# Substitutions in a nanobody directed at an L,D-transpeptidase domain protein

Target sequence: MGRTFPCSIGRGGIVPARAKREGDGATPDGTHRIVGMLYHPARLTPPADWALPTAPSGGWSDDSADPDYNLMVRLPHGHSHERLQRPDPLYDLILITDWNWPQAEPGRGSAIFLHTWRRPRFPTAGCVAFARADLLWIARRIKHRTRLIIRR

Starting nanobody (VHH) sequence: QWQLVESGGGLVQAGGSLRLSCTASGFSVGFLVNGWYRQTAGNEREWVAAIYNSGDTKYADSVKGRFTISRDNAKNTVYLQMNSLKPEDTAVYYCAARSVFMRSIGGGFDYWGQGTPVTVSS

Backbone model:
Amino acid sequence: MGRTFPCSIGRGGIVPARAKREGDGATPDGTHRIVGMLYHPARLTPPADWALPTAPSGGWSDDSADPDYNLMVRLPHGHSHERLQRPDPLYDLILITDWNWPQAEPGRGSAIFLHTWRRPRFPTAGCVAFARADLLWIARRIKHRTRLIIRR
Amino acid sequence: QWQLVESGGGLVQAGGSLRLSCTASGFSVGFLVNGWYRQTAGNEREWVAAIYNSGDTKYADSVKGRFTISRDNAKNTVYLQMNSLKPEDTAVYYCAARSVFMRSIGGGFDYWGQGTPVTVSS
């Protein structure tokens, strides 16, 4: 009784996890865990009881030189980062994987998120993107630490 | 619509006890680092205690041995048991939380309640 969803992956395709590097545009293969769920509280009702609201001051560091590399940070922040509340809907719902987390090895890549897509099937920089309704359906049914398997 | 709502504040005589409660809605406290802060008029908020998602606790020196932070995940509630209260404990007490995805202690808190006043009379 499985359900199939269209998704986008990194423009660099799926690579072996050991070969994944920051900035390569690739999605790392293998078994990962979903360790967090974030939502925009002005745009969504929380999909599950373990979901946390994003804040306007919320960011995620993608700078390998940052002591907080691949962690959530409070803005303003002195290193390269993404803003977790965006004017577009991309981060209205985020599932966080355990890729290179919590003890991030510099250069191995920032967290691979599951998030909503900009346009259907438009490639990402490494994250896995879904239509909003599909990601919501998934988010309501998964548990903390659900396994995510990425295969070629 | 997430919230943190404090309760249990009030007037108590020095040497007495109060238990503060912080009930969350819209998210589960078990996935967070939870803390208590307090504030007197004209001053910045002062950290009091924290409980980590592991269950580990930490306290400010001014309250060690007198205050105990705890969490009941089934009730989605964080507690501060305050014993041997002193007049200098008089403040508005705030429940706070942060994501486990933030760097640990010293990084501050992003989710705050509205506060519950505590007055300790001599």

The target is an L,D-TPase catalytic domain-containing protein from Alphaproteobacteria. Numbering is sequential along each chain and follows no antibody scheme. Nothing here has been measured: all structures and effects on binding are model predictions.

The site combines target strand residues, including V35, G36, W60, L71 to R74 and I96, with loop residues D49 to P53, D68, W101 and H144. In the starting design, the binder's CDR1 lies against target D49, W50, L52 and H144. From CDR3, binder F101 sits in a hydrophobic pocket of target V35, G36, W60, M72, I96 and W101, while binder R103 forms a salt bridge with target D68. All substitutions are in the binder.

## Trial 1: M102→N + F109→Q + D110→W

The M102→N + F109→Q + D110→W form is predicted to grip the target less tightly than the starting design, which is retained. Beforehand, binder M102 rests against target M72, V73 and R74, while its CDR3 neighbours F109 and D110 only graze the surface. A shorter, polar asparagine may cover that strand poorly, but the variant cannot be placed reliably and no single cause is isolated.

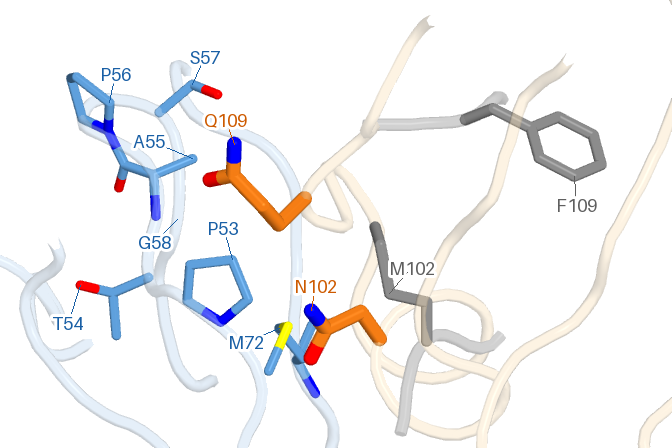
M102→N + F109→Q overlaid on the earlier pose near target P53, S57 and M72, with old side chains gray, new ones orange and target residues blue. Only one of the repeated predictions is pictured each time, with dashes for its possible hydrogen bonds; the description keeps to bonds found in a majority of the models.

## Trial 2: G106→E + D110→Q

The change G106→E + D110→Q is predicted to stabilize binding and gives the best design so far. In CDR3, binder G106 has no lasting contact, whereas E106 brushes target R74. Position 110 stays peripheral, trading faint contact with target S57 and R74 for faint contact with M72 and R74. A glutamate near arginine may be electrostatically favorable, though such light contacts explain little.

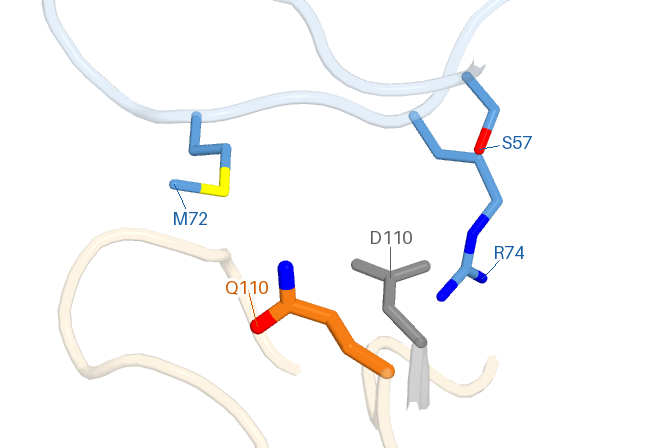
D110→Q beside target S57, M72 and R74.

## Trial 3: S99→M + F101→I + M102→I

With S99→M + F101→I + M102→I, the nanobody is computed to bind far more weakly than the best design so far, and the variant is dropped. Its pose is uncertain. In the parent CDR3, S99 lies at the edge of target L52 and M72, F101 fills the pocket, and M102 covers target M72 and V73. Isoleucine probably cannot reproduce the phenyl ring's fit, although the other substitutions may contribute.

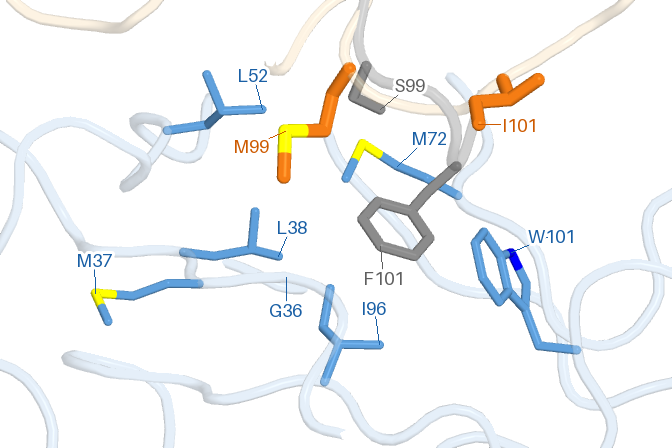
F101→I + S99→M overlaid on the earlier pose among target G36, L52, M72, I96 and W101.

## Trial 4: F31→S + V100→W

Once F31→S + V100→W is introduced, the modelled interaction weakens sharply, and neither is kept. Before the change, binder F31 in CDR1 meets target W50 and H144, and binder V100 in CDR3 meets target W101. No dependable pose emerges afterward. Serine gives up an aromatic surface and tryptophan may crowd the pocket's rim, so either could be responsible.

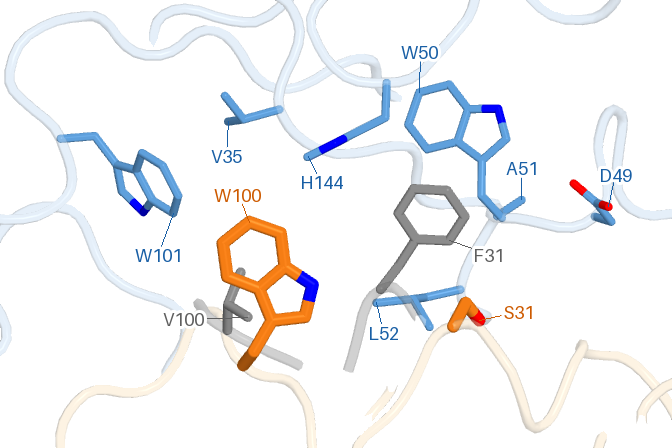
F31→S + V100→W with target W50, W101 and H144.

## Trial 5: F31→T + G107→W

If F31→T + G107→W is applied, predicted binding goes down, so the pair is discarded. Binder T31 only skims target W50 and loses H144, and binder S28 loses a hydrogen bond to the backbone of target D49. In CDR3, W107 leans against target R74, replacing the backbone hydrogen bond made by glycine. Threonine is plausibly too small to span the two target rings, but its effect is not separated from the tryptophan's.

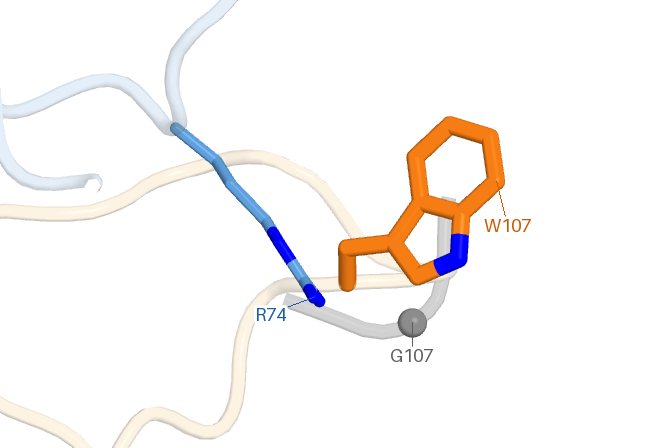
G107→W beside target R74.

## Trial 6: F31→Y + G108→N

The F31→Y + G108→N form is predicted to grip the target more tightly and becomes the best design so far. Binder Y31 preserves the contacts with target W50 and H144, consistent with an aromatic ring suiting this spot. In CDR3, N108 gives up glycine's marginal contact with target R74. Elsewhere, binder S28 gains a hydrogen bond to target D49, and binder M102 loses target V73. These shifts do not establish which substitution helps.

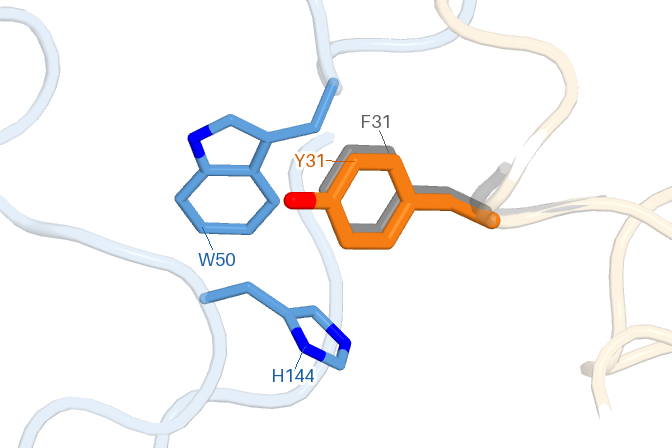
F31→Y with target W50 and H144.

## Trial 7: S28→V + V29→L + M102→Y

The computed verdict on S28→V + V29→L + M102→Y is stabilizing, and all three are carried forward. In CDR1, V28 exchanges serine's hydrogen bonds to target D49 for close contact with D49 and W50, while position 29 stays off the interface. Binder Y102 reaches target M72 and V73, where methionine now reaches only M72, and binder R103 gains target L71. Broader nonpolar contact may outweigh the lost hydrogen bonds.

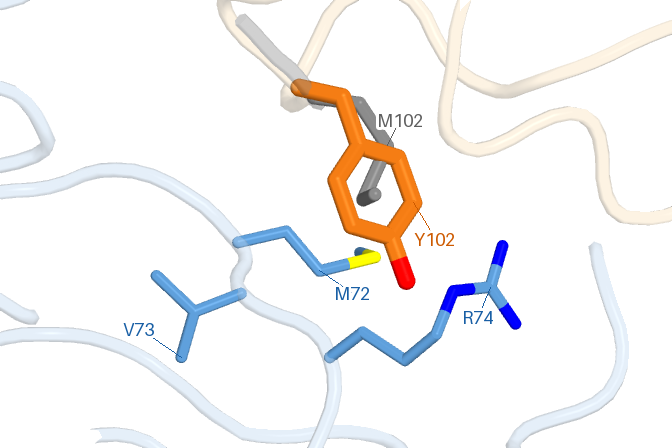
M102→Y along target M72, V73 and R74.

## Trial 8: V28→S + L29→I + E106→G

With V28→S + L29→I + E106→G, the nanobody is expected to bind more weakly than the best design so far, which stands. Binder S28 recovers the backbone hydrogen bond with target D49 but no longer touches W50. Binder positions 29 and 106 lack persistent contacts both before and after. The lost tryptophan contact is the most visible explanation, though changes in loop shape or charge could also matter.

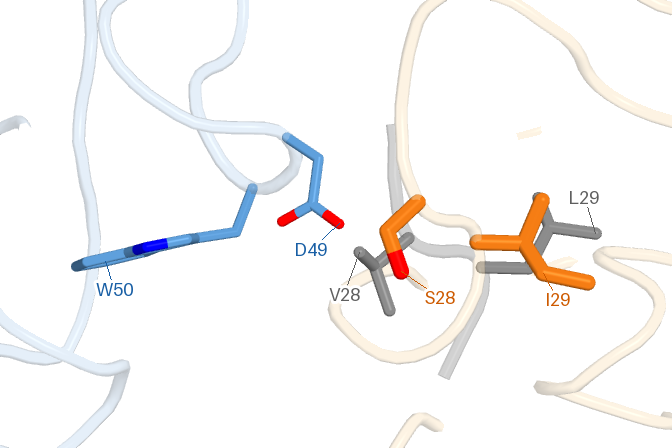
V28→S + L29→I near target D49 and W50.

## Trial 9: V28→H + Y31→Q

Once V28→H + Y31→Q is introduced, the predicted interaction weakens greatly, and the pair is rejected. Binder H28 contacts target D49 and hydrogen-bonds to it through the backbone, while binder Q31 retains only a glancing contact with target H144. Both CDR1 positions thus let go of target W50, suggesting that covering its indole ring is worth more than the added hydrogen bond.

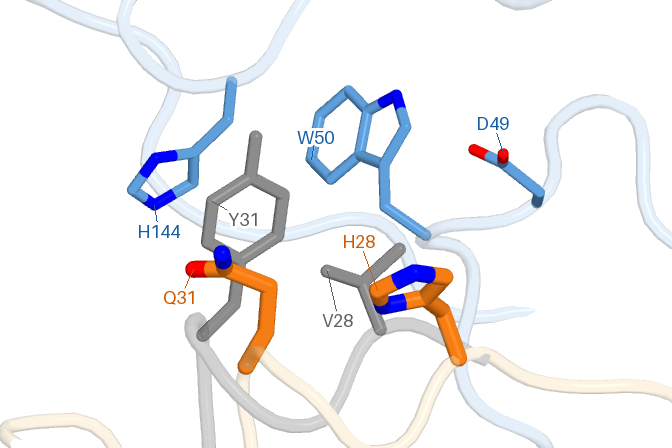
V28→H + Y31→Q with target D49, W50 and H144.

## Trial 10: F101→K + R103→K

If F101→K + R103→K is applied, modelled binding falls steeply, and neither is retained. The pose shifts. Binder K101 lies outside the pocket, near target P67, L71 and Q103, and takes over the salt bridge to target D68; binder K103 touches only target Q103. CDR1 also loses contacts with target W50, L52 and H144. The cost of burying a charge in a hydrophobic pocket probably drives the rearrangement.

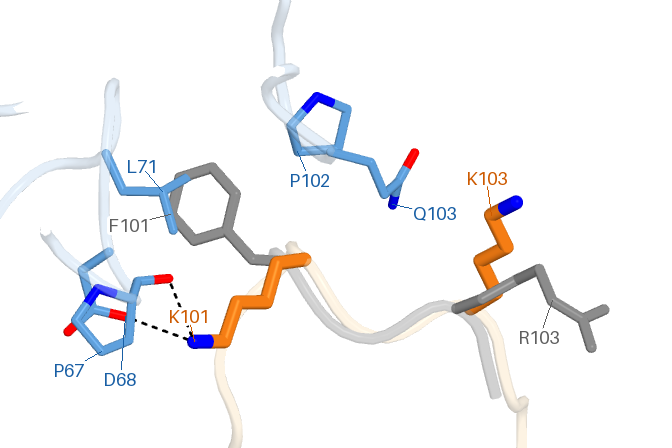
F101→K + R103→K near target P67, D68, L71 and Q103, with the old binder overlaid on the new pose.

## Trial 11: L32→G + N108→Y

The L32→G + N108→Y form is predicted to grip the target far less tightly and is set aside. Glycine removes the CDR1 contact between binder L32 and target L52. Binder Y108 sits more fully against target R74 than asparagine does, while binder R103 loses target P67. The missing leucine contact and a more flexible CDR1 are plausible causes, although a penalty from tyrosine cannot be excluded.

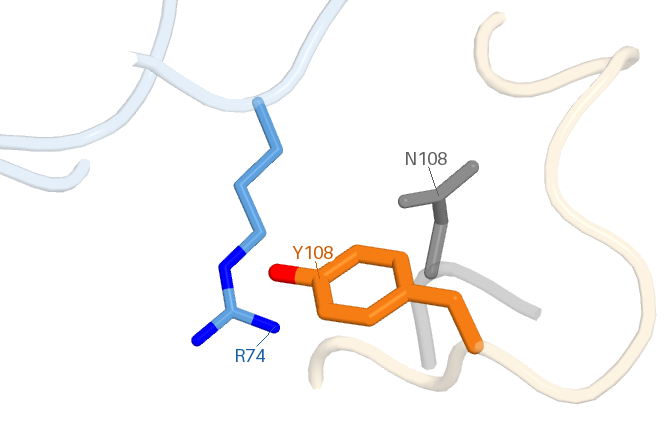
N108→Y beside target R74.

## Trial 12: F101→L + N108→Q

The change F101→L + N108→Q is computed to be strongly destabilizing for binding and is not kept. Binder L101 stays in the pocket and preserves the backbone hydrogen bond with target M72, but loses target V35 and G36 while gaining L38. Binder Q108 loses a faint contact with target R74, and binder V28 and R103 lose target W50 and P67, respectively. Hydrophobicity alone appears insufficient for this pocket, which may need the reach of a flat ring.

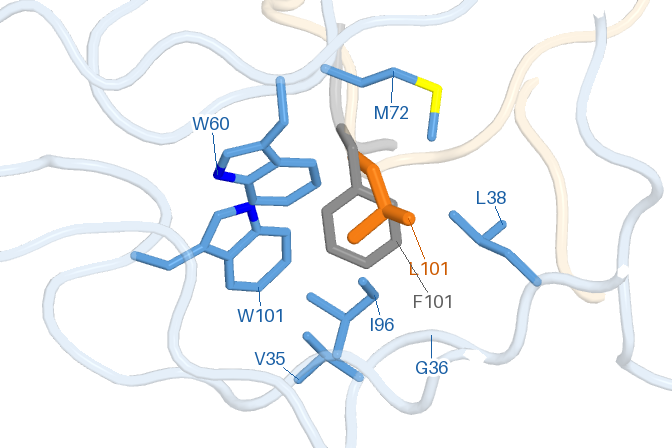
F101→L among target V35, G36, L38, W60, M72, I96 and W101.

## Trial 13: V100→P + I105→V

With V100→P + I105→V, the nanobody is predicted to bind more weakly than the best design so far, which is unchanged. Binder P100 loses valine's contact with target W101, and position 105 remains off the interface. Binder S99 gains target M72, while binder R103 loses target P67. Proline may both uncover the tryptophan and constrain the CDR3 backbone beside the pocket.

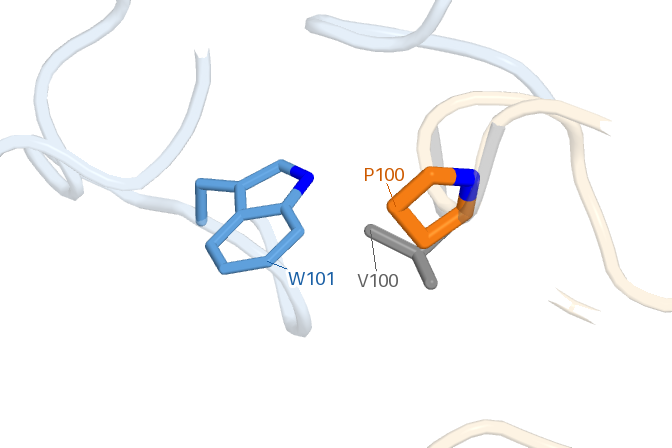
V100→P beside target W101.

## Trial 14: V28→K + Q110→L

Once V28→K + Q110→L is introduced, the computed interaction weakens, and both are dropped. Binder K28 forms a salt bridge and a backbone hydrogen bond with target D49 but gives up W50. Binder position 110 moves its light contact from target M72 to R74, and the shifts at binder S99 and R103 seen in trial 13 recur. A salt bridge competing with water may not repay the lost nonpolar contact.

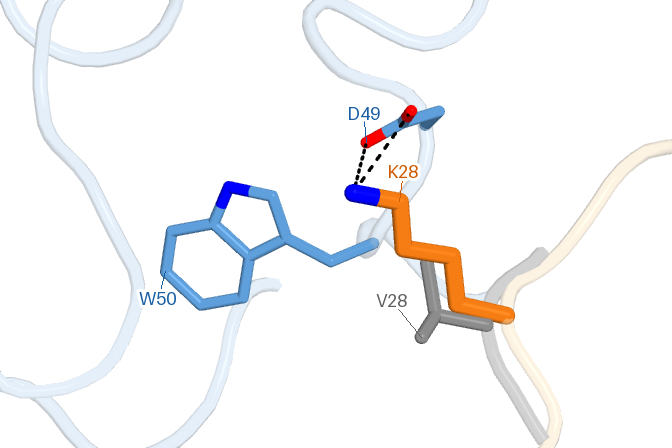
V28→K with target D49 and W50.

## Trial 15: S104→V + Q110→D

If S104→V + Q110→D is applied, predicted binding goes up, giving the best design so far. Binder position 104 has no lasting contact as either residue. The restored D110 forms a salt bridge with target R74, which it only grazes in the starting design. Binder F27, S99 and Y102 gain target P53, M72 and R74, respectively. Charge pairing is a likely contributor, and since removing this aspartate accompanies a predicted gain in trial 2, its value may depend on the surrounding residues.

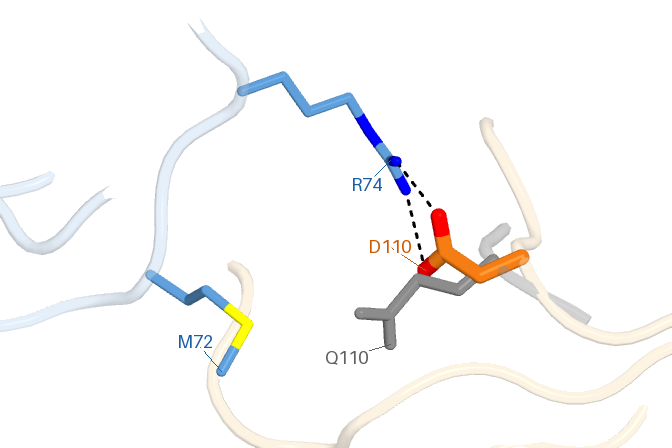
Q110→D with target M72 and R74.

## Trial 16: F101→W + F109→E

The F101→W + F109→E form is expected to grip the target much less tightly and is discarded. The model cannot settle on a pose. In the parent, binder F101 occupies the pocket and F109 just reaches target R74. An indole may be too large for the pocket, or glutamate may disturb CDR3 by replacing a hydrophobic residue.

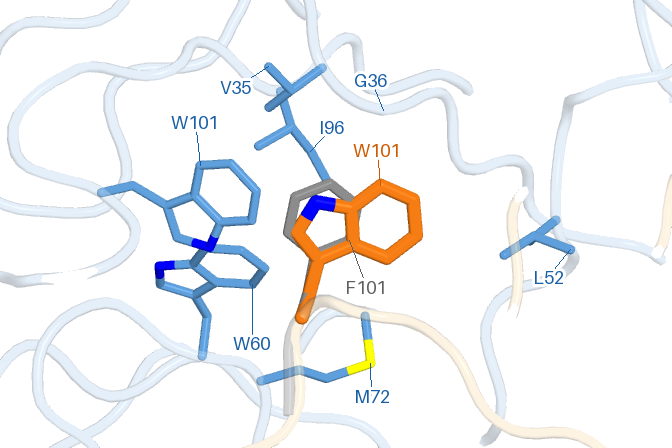
Binder F101→W among target V35, G36, W60, M72, I96 and W101.

## Trial 17: L32→K + R103→Y

The predicted verdict on L32→K + R103→Y is strongly destabilizing, so the best design so far stands. The variant has no reliable placement. Lysine puts a charge where binder L32 meets nonpolar target L52, and tyrosine cannot replace the salt bridge from binder R103 to target D68. Either mismatch could account for the loss.

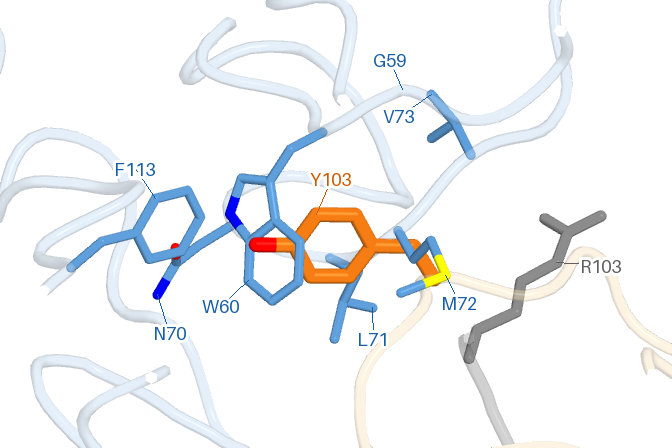
R103→Y overlaid on the earlier pose near target W60, N70, L71 and M72.

## Final design

The best design overall comes from trial 15 and is predicted to bind far better than the start, with a confidently modelled interface. It carries S28→V + V29→L + F31→Y + M102→Y + S104→V + G106→E + G108→N, with position 110 back at its original aspartate.

Final sequence: QWQLVESGGGLVQAGGSLRLSCTASGFVLGYLVNGWYRQTAGNEREWVAAIYNSGDTKYADSVKGRFTISRDNAKNTVYLQMNSLKPEDTAVYYCAARSVFYRVIEGNFDYWGQGTPVTVSS

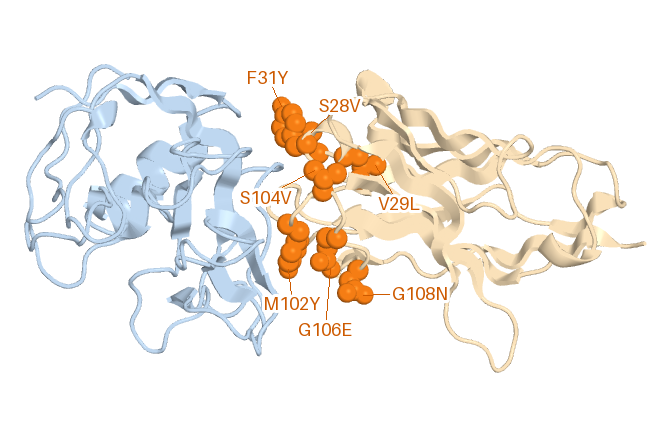
The final complex, with the target pale blue, the binder pale orange and side chains that differ from the start as orange spheres.

## What the target wants from a binder

Because every trial combines substitutions, preferences at single positions are inferences. In CDR3, the predictions favor phenylalanine at 101, filling the hydrophobic pocket and pairing its backbone with target M72. Around it, they favor valine at 100 against target W101, tyrosine at 102 along target M72 to R74, and arginine at 103 for target D68. Acidic side chains appear to suit target R74, which in the final model forms salt bridges with binder E106 and D110 and a hydrogen bond with the backbone of binder N108.

In CDR1, the predictions favor covering target W50 with valine at 28 and an aromatic ring at 31 that also reaches target H144. Nonpolar surfaces from binder F27 and L32, together with Y111 in CDR3, cover target L52 and P53.

The predictions disfavor aliphatic, charged or larger residues at binder 101, nonaromatic polar residues at 31, glycine or lysine at 32, and proline or tryptophan at 100. They also disfavor replacing binder R103, or giving up contact with target W50 for polar bonds to target D49.